# Side-chain swaps in a nanobody against a MarR family regulator

The target is a DNA-binding transcriptional regulator of the MarR family, from Burkholderiales.

Target sequence: MQDRIERMKAEWAREYPELDSDVMATVGALLEAGQLLEKQRLIPFAAKFGLQKGEFDVLASLRRAGAPYELTPTNLYEAMLLTSSAMTSRLDRLERAGLVERRPDPADRRGVRVRLTAKGLDLINEILPKHVANEQDALARLDVAERKELDRLLGKLIQGLAPSREP

Starting nanobody: ELQLVESGGGLVQAGGSLTVSCAASGFTFSSSMMHWSRQAPGKERELVATILKDGYTAYADTVKGRFTISRDNAKNTLYLQMNSLKPEDTAMYYCARDKPGPPFEYYWGQGTQVTVSG

Structure prediction before any mutation:
């Protein structure tokens, strides 16, 4: 399924030969692979359980935080690299579904903490092994060594693109 | 040998109700996640409802609020109660169980036809 990228390379090589069409193709393939992974595997998997992908990510983040499975909205924003408005909408839907609850933050009188309910904990524990199986299957064209090399290359790319945090 | 046998399909008027069922054998039904899927003519199969072993249920947006999946573990039977039926719900309805491994591969029954007229 590379003929779309190859056509684009050929078109640019013809219409604007001075452009580095190989770089354009590499960036295009990276973006397309990410979009296909999300559209074909991650979104349909979450939907199988009545969740939007971002909602699944919230449940997973809370589960990963360890007992009592709670985080501030700020910690969730940082863990998921999301805007505050996108997060508020997700939390509203999850709370209406009974999967999370908001609680007063004892360390901040005006803050809240987001916590898995018992229903939310049971759900995320049940579906996480299946989520990992979905990701394993999505990457099945790559052997273990190829996947590790991809991890290394993506790590380099992400580090070069990320804003400097602190030494 | 795993078997999934659907029944209860038929012709129903728009706005009506129908329950389809699936008799399961050849595996431990009570510990299995189960699904209903459907396939309308000329379209791909669509997951309609899921029920986990602990009773959690999930539905496609197109049927949420109208359809109810349930299970009777004593009878090894899966149910789909369909209310407020629309002509767009016309399809072959399939009982499904996940295959081991990849999450979008299923064992299927032969299906039961539901036709909504009017």
């Amino acid at each position: 399924m590379q003929d779309r990228i190859e056509r684009m390379k050929a078109e640019w090589a013809r219409e604007y030969p001075e452009l580095d069409s190989d770089v354009m193709a590499t960036v295009g393939a990276l973006l397309e692979a990410g979009q296909l992974l999300e559209k074909q595997r991650l979104i349909p998997f979450a939907a199988k359980f009545g969740l939007q992908k971002g909602e699944f990510d919230v449940l997973a983040s809370l589960r990963r935080a360890g007992a009592p499975y709670e985080l501030t909205p700020t910690n969730l924003y940082e863990a998921m690299l999301l805007t505050s408005s996108a997060m508020t909408s997700r939390l509203d839907r999850l709370e209406r579904a009974g999967l999370v609850e908001r609680r007063p933050d004892p360390a901040d009188r005006r803050g809240v903490r987001v916590r898995l309910t018992a229903k939310g904990l049971d759900l995320i524990n049940e579906i996480l092994p299946k989520h990992v199986a979905n990701e394993q299957d999505a990457l099945a064209r790559l052997d273990v060594a190829e996947r590790k090399e991809l991890d290394r290359l993506l790590g380099k790319l992400i580090q070069g693109l990320a804003p400097s945090r602190e030494p | 040998e795993l078997q999934l046998v659907e029944s209860g399909g038929g012709l129903v008027q728009a706005g009506g109700s129908l329950t389809v069922s699936c008799a399961a054998s050849g595996f431990t039904f009570s510990s299995s996640m189960m699904h209903w899927s459907r396939q309308a003519p000329g379209k791909e199969r669509e997951l309609v409802a899921t029920i986990l072993k602990d009773g959690y249920t999930a539905y496609a947006d197109t049927v949420k609020g109208r359809f109810t999946i349930s299970r009777d573990n004593a009878k090894n039977t899966l149910y789909l109660q369909m209310n407020s039926l629309k002509p767009e719900d016309t399809a072959m309805y399939y009982c499904a169980r996940d295959k081991p491994g990849p999450p979008f591969e299923y064992y299927w029954g032969q299906g039961t036809q539901v036709t909504v007229s009017g």

The site is mostly helical. Target residues P44, F45, F49, L123 and I127 offer nonpolar surface, among the positive charges of R41, K48 and K130 and the negative charges of D122, E126 and D137. Numbering is sequential along each chain and follows no antibody scheme.

Every structure and outcome here is a computational prediction, and none comes from an assay. Each variant is compared with the parent sequence, the best design up to that point, and its swaps are dropped unless they are said to carry forward.

## 1. K53R+A58N+D98W

In the binder's CDR2 loop, K53 grazes target E126 and A58 rests against target F49. In CDR3, D98 forms a salt bridge with target K48.

The variant is a poorer predicted binder, with no reliable placement on the target. Trading a charge pair for a bulky, neutral ring is a plausible cost, though the other swaps may contribute.

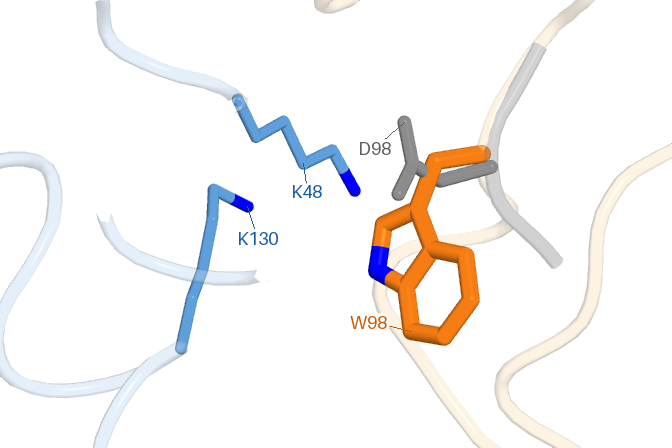
D98W overlaid on the parent's pose near target K48 and K130, with the old side chain gray, the new one orange and target residues blue. Each close-up shows one of several predicted models, with close polar atoms joined by dashes; the text goes by what most predictions agree on, which may be fewer bonds.

## 2. A58T+F104A

Binder A58 touches target F49, while F104 lies against target P44 and F45.

The predicted effect is strongly negative, and the binding geometry is uncertain. Alanine probably leaves bare a nonpolar patch that phenylalanine covered, but its effect cannot be separated from that of A58T.

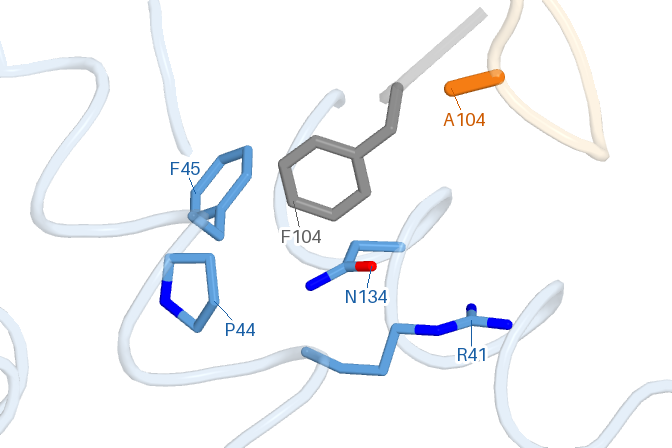
F104A overlaid on the parent's pose, with target R41, P44, F45 and N134.

## 3. G101N+P102K

Both swaps fall in CDR3, where G101 brushes target A133 and P102 sits against target D137.

This pair is computed to be favorable, and both swaps carry forward. K102 forms a salt bridge with target D137, while N101 stays at the margin. Elsewhere, binder K53 settles against target E126 with a backbone hydrogen bond, and binder D54 now lies near that same acid. The new charge pair is the likeliest source of the gain.

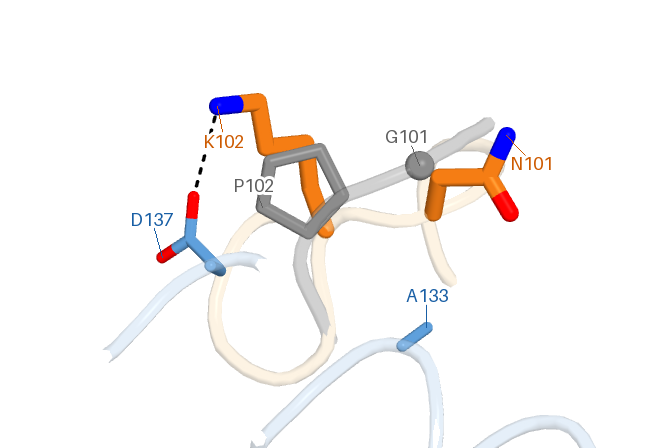
P102K and G101N beside target A133 and D137.

## 4. L52K+D98I

L52 in CDR2 contacts target F49 and E126. In the new parent sequence, binder D98 pairs with both target K48 and K130.

The variant is far inferior by the score and cannot be placed reliably. Isoleucine cannot balance the target's lysines, and a charge at binder position 52 may sit badly beside an aromatic ring, even with an acid nearby.

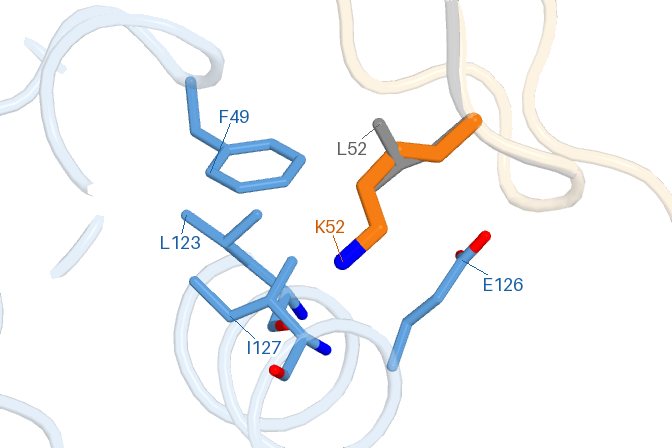
L52K overlaid on the parent's pose, with target F49, L123, E126 and I127.

## 5. Y56F+D98E

Y56 in CDR2 hydrogen-bonds to the backbone of target F49 and leans on target F49, K119 and L123. Binder D98 bridges target K48 and K130.

Predicted binding is much poorer, and no dependable complex emerges. Even conservative swaps can disturb polar geometry: phenylalanine lacks the bonding hydroxyl, and glutamate holds its charge one carbon farther out. Either could be responsible.

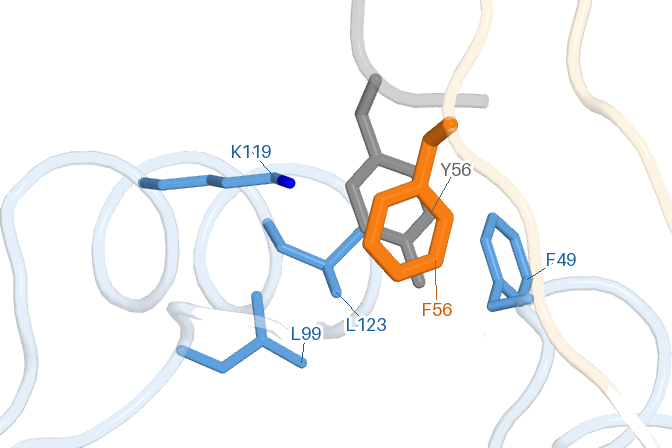
Y56F among target F49, L99, K119 and L123.

## 6. M33Q+Y56F

M33 in CDR1 lies against target F49 and K130, and binder Y56 offers its hydroxyl to the target F49 backbone.

The combination is computed to be very unfavorable, leaving the contacts unresolved. A second loss involving Y56F suggests that the hydroxyl matters, although glutamine also brings a polar amide into a largely nonpolar contact.

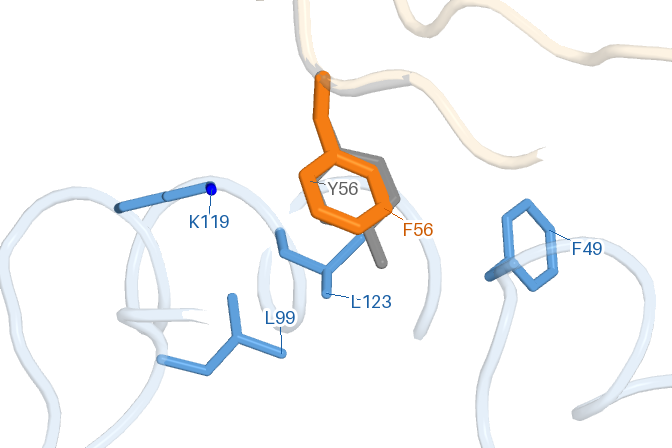
Y56F overlaid on the parent's pose, near target F49, L99, K119 and L123.

## 7. D98W+K102R+P103N

In CDR3, D98 pairs with target K48 and K130, and K102 with target D137. Binder P103 touches target N134 and makes a backbone hydrogen bond to target K48.

The predicted effect is large and negative, with no trustworthy pose. Arginine keeps the positive charge, so suspicion falls more on removing the aspartate and the loop-stiffening proline.

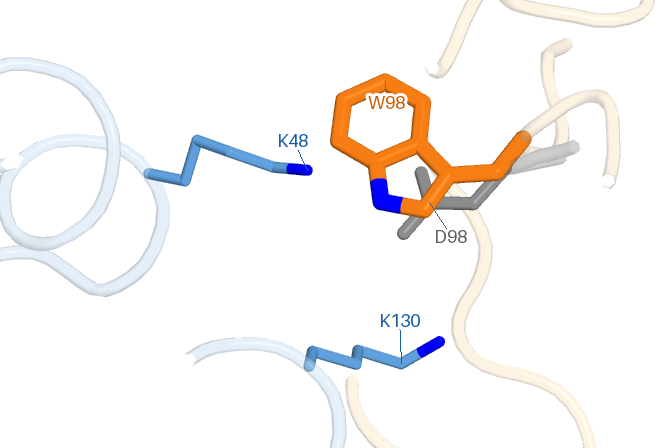
D98W overlaid on the parent's pose beside target K48 and K130.

## 8. M33W+F104L

Binder M33 meets target F49 and K130. Binder F104 at this stage covers target R41, P44, F45 and K48.

The result is a better predicted binder and becomes the parent sequence. W33 spreads across target F45, K48, F49, E126, I127 and K130, and hydrogen-bonds to E126. L104 keeps target R41, P44 and F45 and exchanges K48 for N134, while binder K102 and P103 gain packing. Tryptophan's broad ring and NH group seem well matched to this mixed surface, though neither swap is tested alone.

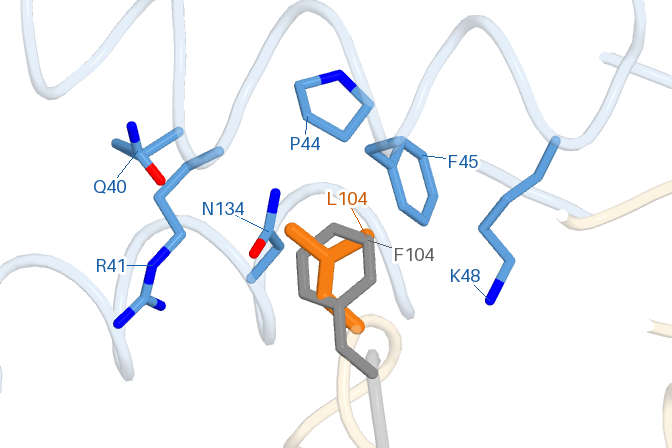
F104L with target R41, P44, F45, K48 and N134.

## 9. K102N+L104F

Binder K102 holds a salt bridge with target D137, and L104 nestles among target R41, P44, F45 and N134.

The variant is inferior by the score. N102 hardly reaches target D137, and binder P103 loses its contact with target K130. Since phenylalanine touches the same residues as leucine, the missing charge pair is the more visible explanation.

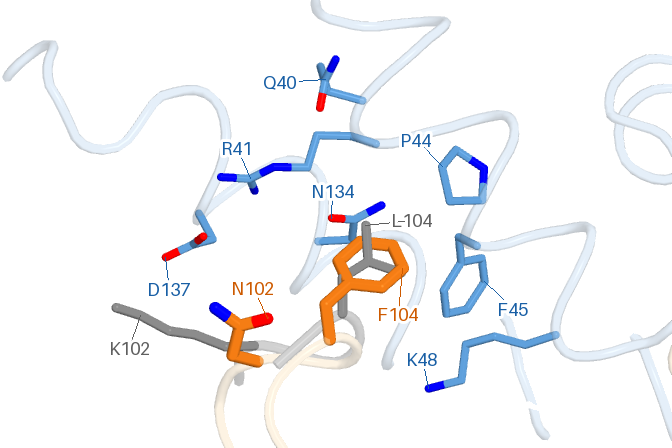
L104F and K102N with target R41, P44, F45, N134 and D137.

## 10. T50V+N101S+L104V

T50 in CDR2 hydrogen-bonds to the backbone of target K48. Binder N101 skims target A133 and D137, and L104 contacts target R41, P44, F45 and N134.

These swaps are computed to be strongly unfavorable. The nanobody shifts, with V50 only grazing target K48, S101 still peripheral and V104 retaining just target P44 and F45. Binder K102 loses its salt bridge, and binder Y106 its hydrogen bond to target K48. Valine may be too short at position 104 to keep CDR3 seated.

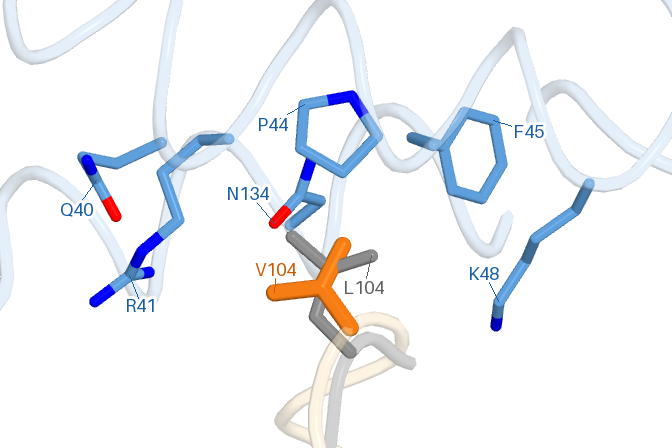
L104V facing target R41, P44, F45 and N134.

## 11. N101T+L104I

Binder N101 lightly touches target A133 and D137, while L104 spans target R41, P44, F45 and N134.

The predicted effect is negative. T101 remains marginal, I104 loses target N134, and the salt bridge from binder K102 disappears. Isoleucine matches leucine in size but branches nearer the backbone, so shape may be the problem.

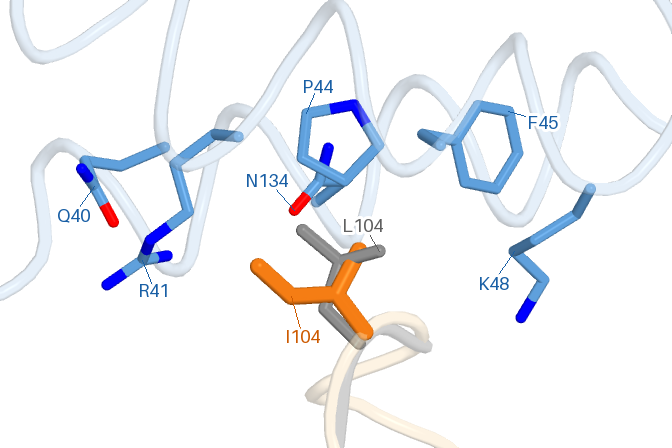
L104I beside target R41, P44, F45 and N134.

## 12. L52Y+K102N

Binder L52 rests on target F49 and E126, and K102 pairs with target D137.

This is a much poorer predicted binder. Y52 hydrogen-bonds to target E126 but leaves F49, and N102 hydrogen-bonds to target D137. Binder W33 trades target F45 for L123, binder K53 loses its hold on target E126, and binder Y106 gains packing against target K48. The new bonds apparently do not repay the lost salt bridge and aromatic contacts.

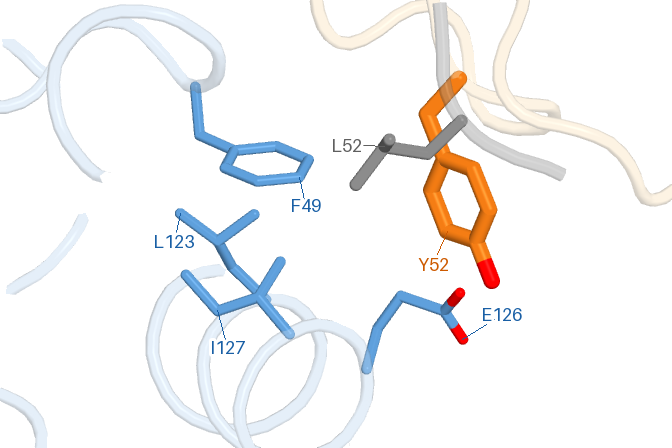
L52Y among target F49, L123, E126 and I127.

## 13. L52R+Y106W

Binder L52 contacts target F49 and E126, while Y106 in CDR3 hydrogen-bonds to target K48.

By the score the variant is far inferior, and its placement is unclear. Arginine, like lysine and tyrosine, may be too long or polar for position 52. Tryptophan also removes a hydroxyl suited to bonding with lysine.

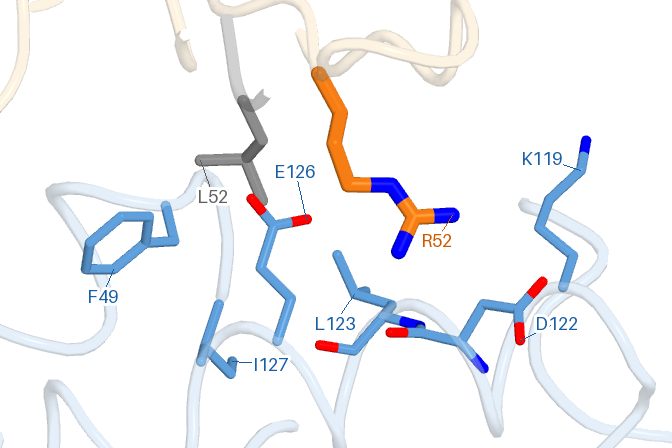
L52R near target F49, D122, L123 and E126.

## 14. Y56L+P103W+L104W

Binder Y56 bonds to the target F49 backbone. P103 lies against target F45, K130 and N134, and L104 against target R41, P44, F45 and N134.

The set is computed to be highly unfavorable and yields no credible pose. Adjacent tryptophans probably crowd CDR3, while leucine gives up both the ring and the hydroxyl of Y56.

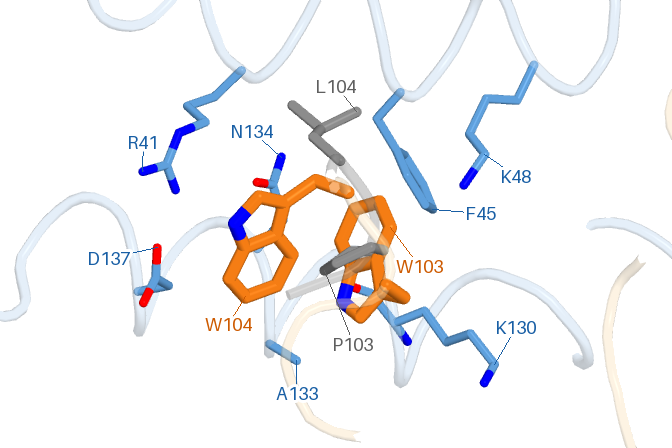
P103W and L104W with target R41, F45, K48, K130 and N134.

## 15. T50W+K102Y

Binder T50 bonds to the target K48 backbone, and K102 complements the charge of target D137.

The predicted effect is sharply negative, with no reliable contacts to inspect. There may be no room for tryptophan so near the target backbone, and tyrosine cannot supply lysine's charge.

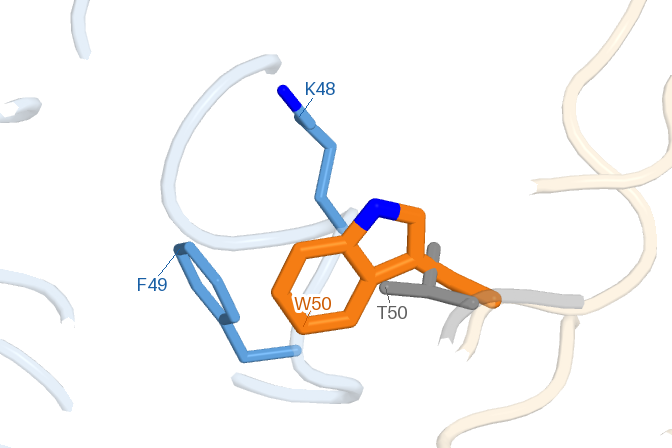
T50W next to target K48 and F49.

## 16. T50G+D54S+N101T

Binder T50 hydrogen-bonds to the target K48 backbone. D54 in CDR2 sits near target D122 and E126, and N101 brushes target A133 and D137.

The variant is superior by the score, and all three swaps carry forward. S54 hydrogen-bonds to target E126, binder G50 makes no lasting contact, and T101 stays peripheral. Replacing repulsion between acids with a hydrogen bond is the likeliest benefit, though it is not isolated. The bond from T50 appears dispensable in this combination.

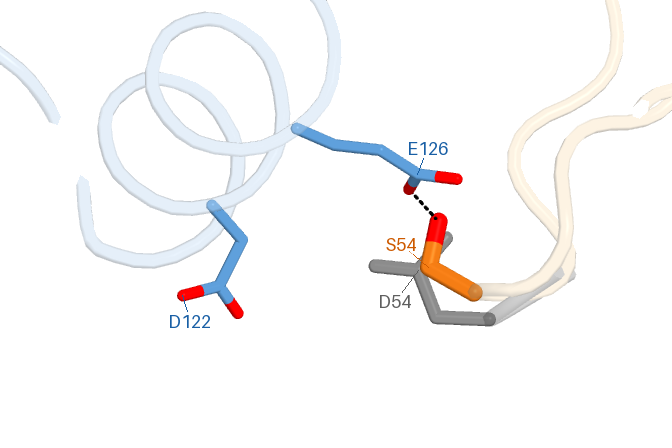
D54S beside target D122 and E126.

## 17. T101I+L104T

Binder T101 just reaches target A133 and D137, while L104 covers target R41, P44, F45 and N134.

Predicted binding is much poorer. I101 adds no firm contact, and T104 loses target R41 and N134. Threonine branches near the backbone, as valine and isoleucine do, and all three miss target N134, which suggests that reach matters at position 104.

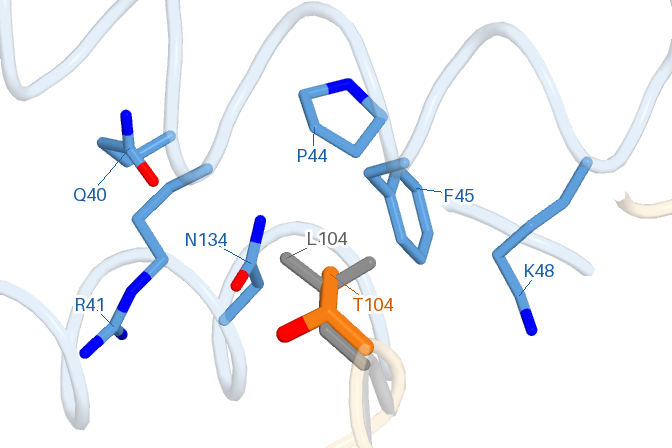
L104T facing target R41, P44, F45 and N134.

## 18. H35Y+P103L

H35 in CDR1 has only a glancing contact with target K48. Binder P103 fits against target F45, K130 and N134, with a backbone hydrogen bond to target K48.

The pair is computed to be very unfavorable. Y35 presses against target K48 and hydrogen-bonds to it. L103 keeps the backbone bond and touches target K130 and A133, but loses F45 and N134. Binder D98 loses its bridge to target K130. These losses seem to outweigh both the new bond and the separation of binder E105 from the like-charged target D137.

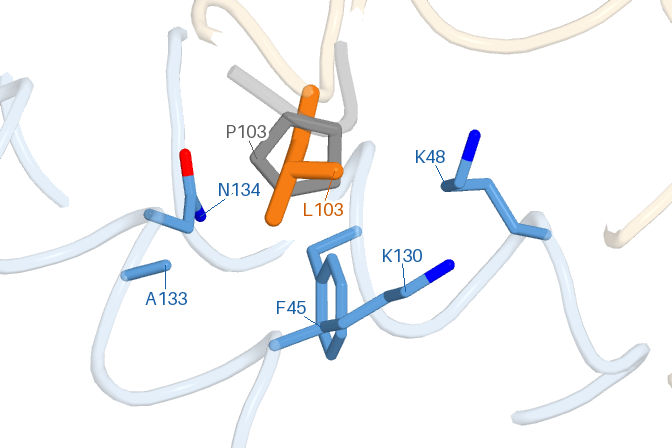
P103L among target F45, K48, K130, A133 and N134.

## What this target wants from a binder

The best design overall is variant 16, a far better predicted binder than the start. It carries M33W+T50G+D54S+G101T+P102K+F104L.

Final sequence: ELQLVESGGGLVQAGGSLTVSCAASGFTFSSSWMHWSRQAPGKERELVAGILKSGYTAYADTVKGRFTISRDNAKNTLYLQMNSLKPEDTAMYYCARDKPTKPLEYYWGQGTQVTVSG

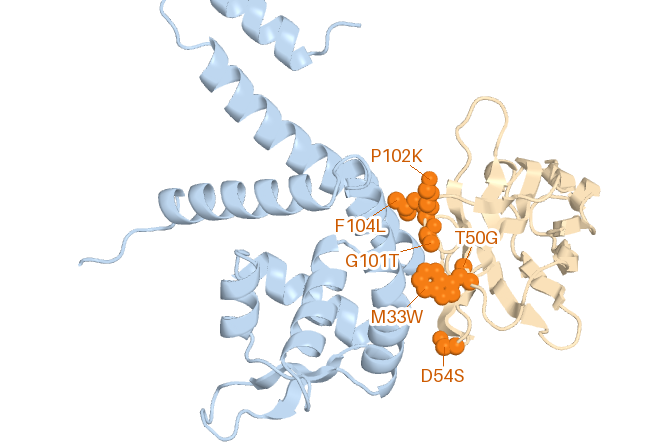
The whole final complex, with the target pale blue, the binder pale orange and side chains that differ from the start as orange spheres.

Because the swaps come in groups, preferences at single positions are inferences. The predictions favor close nonpolar packing around target F45 and F49. On the binder, that means a broad tryptophan at 33, leucine at 52, tyrosine with its hydroxyl at 56, proline at 103 and leucine at 104, where phenylalanine also fits. Binder L47 and a small A58 complete the packing.

They also favor matching the surrounding charges. Binder D98 pairs with target K48 and K130, and binder K102 with target D137. A neutral serine at 54 and the backbone of K53 bond to target E126, while binder Y106 bonds to target K48. Binder position 101 contributes little direct contact.

The predictions disfavor variants that replace D98 or P103, remove the charge at 102, or put bulk at 50 or long polar residues at 52. At 104 they disfavor side chains that are very small, very large or branched near the backbone. They also suggest avoiding an acid at 54, and any new hydrogen bond that comes at the expense of existing packing and salt bridges.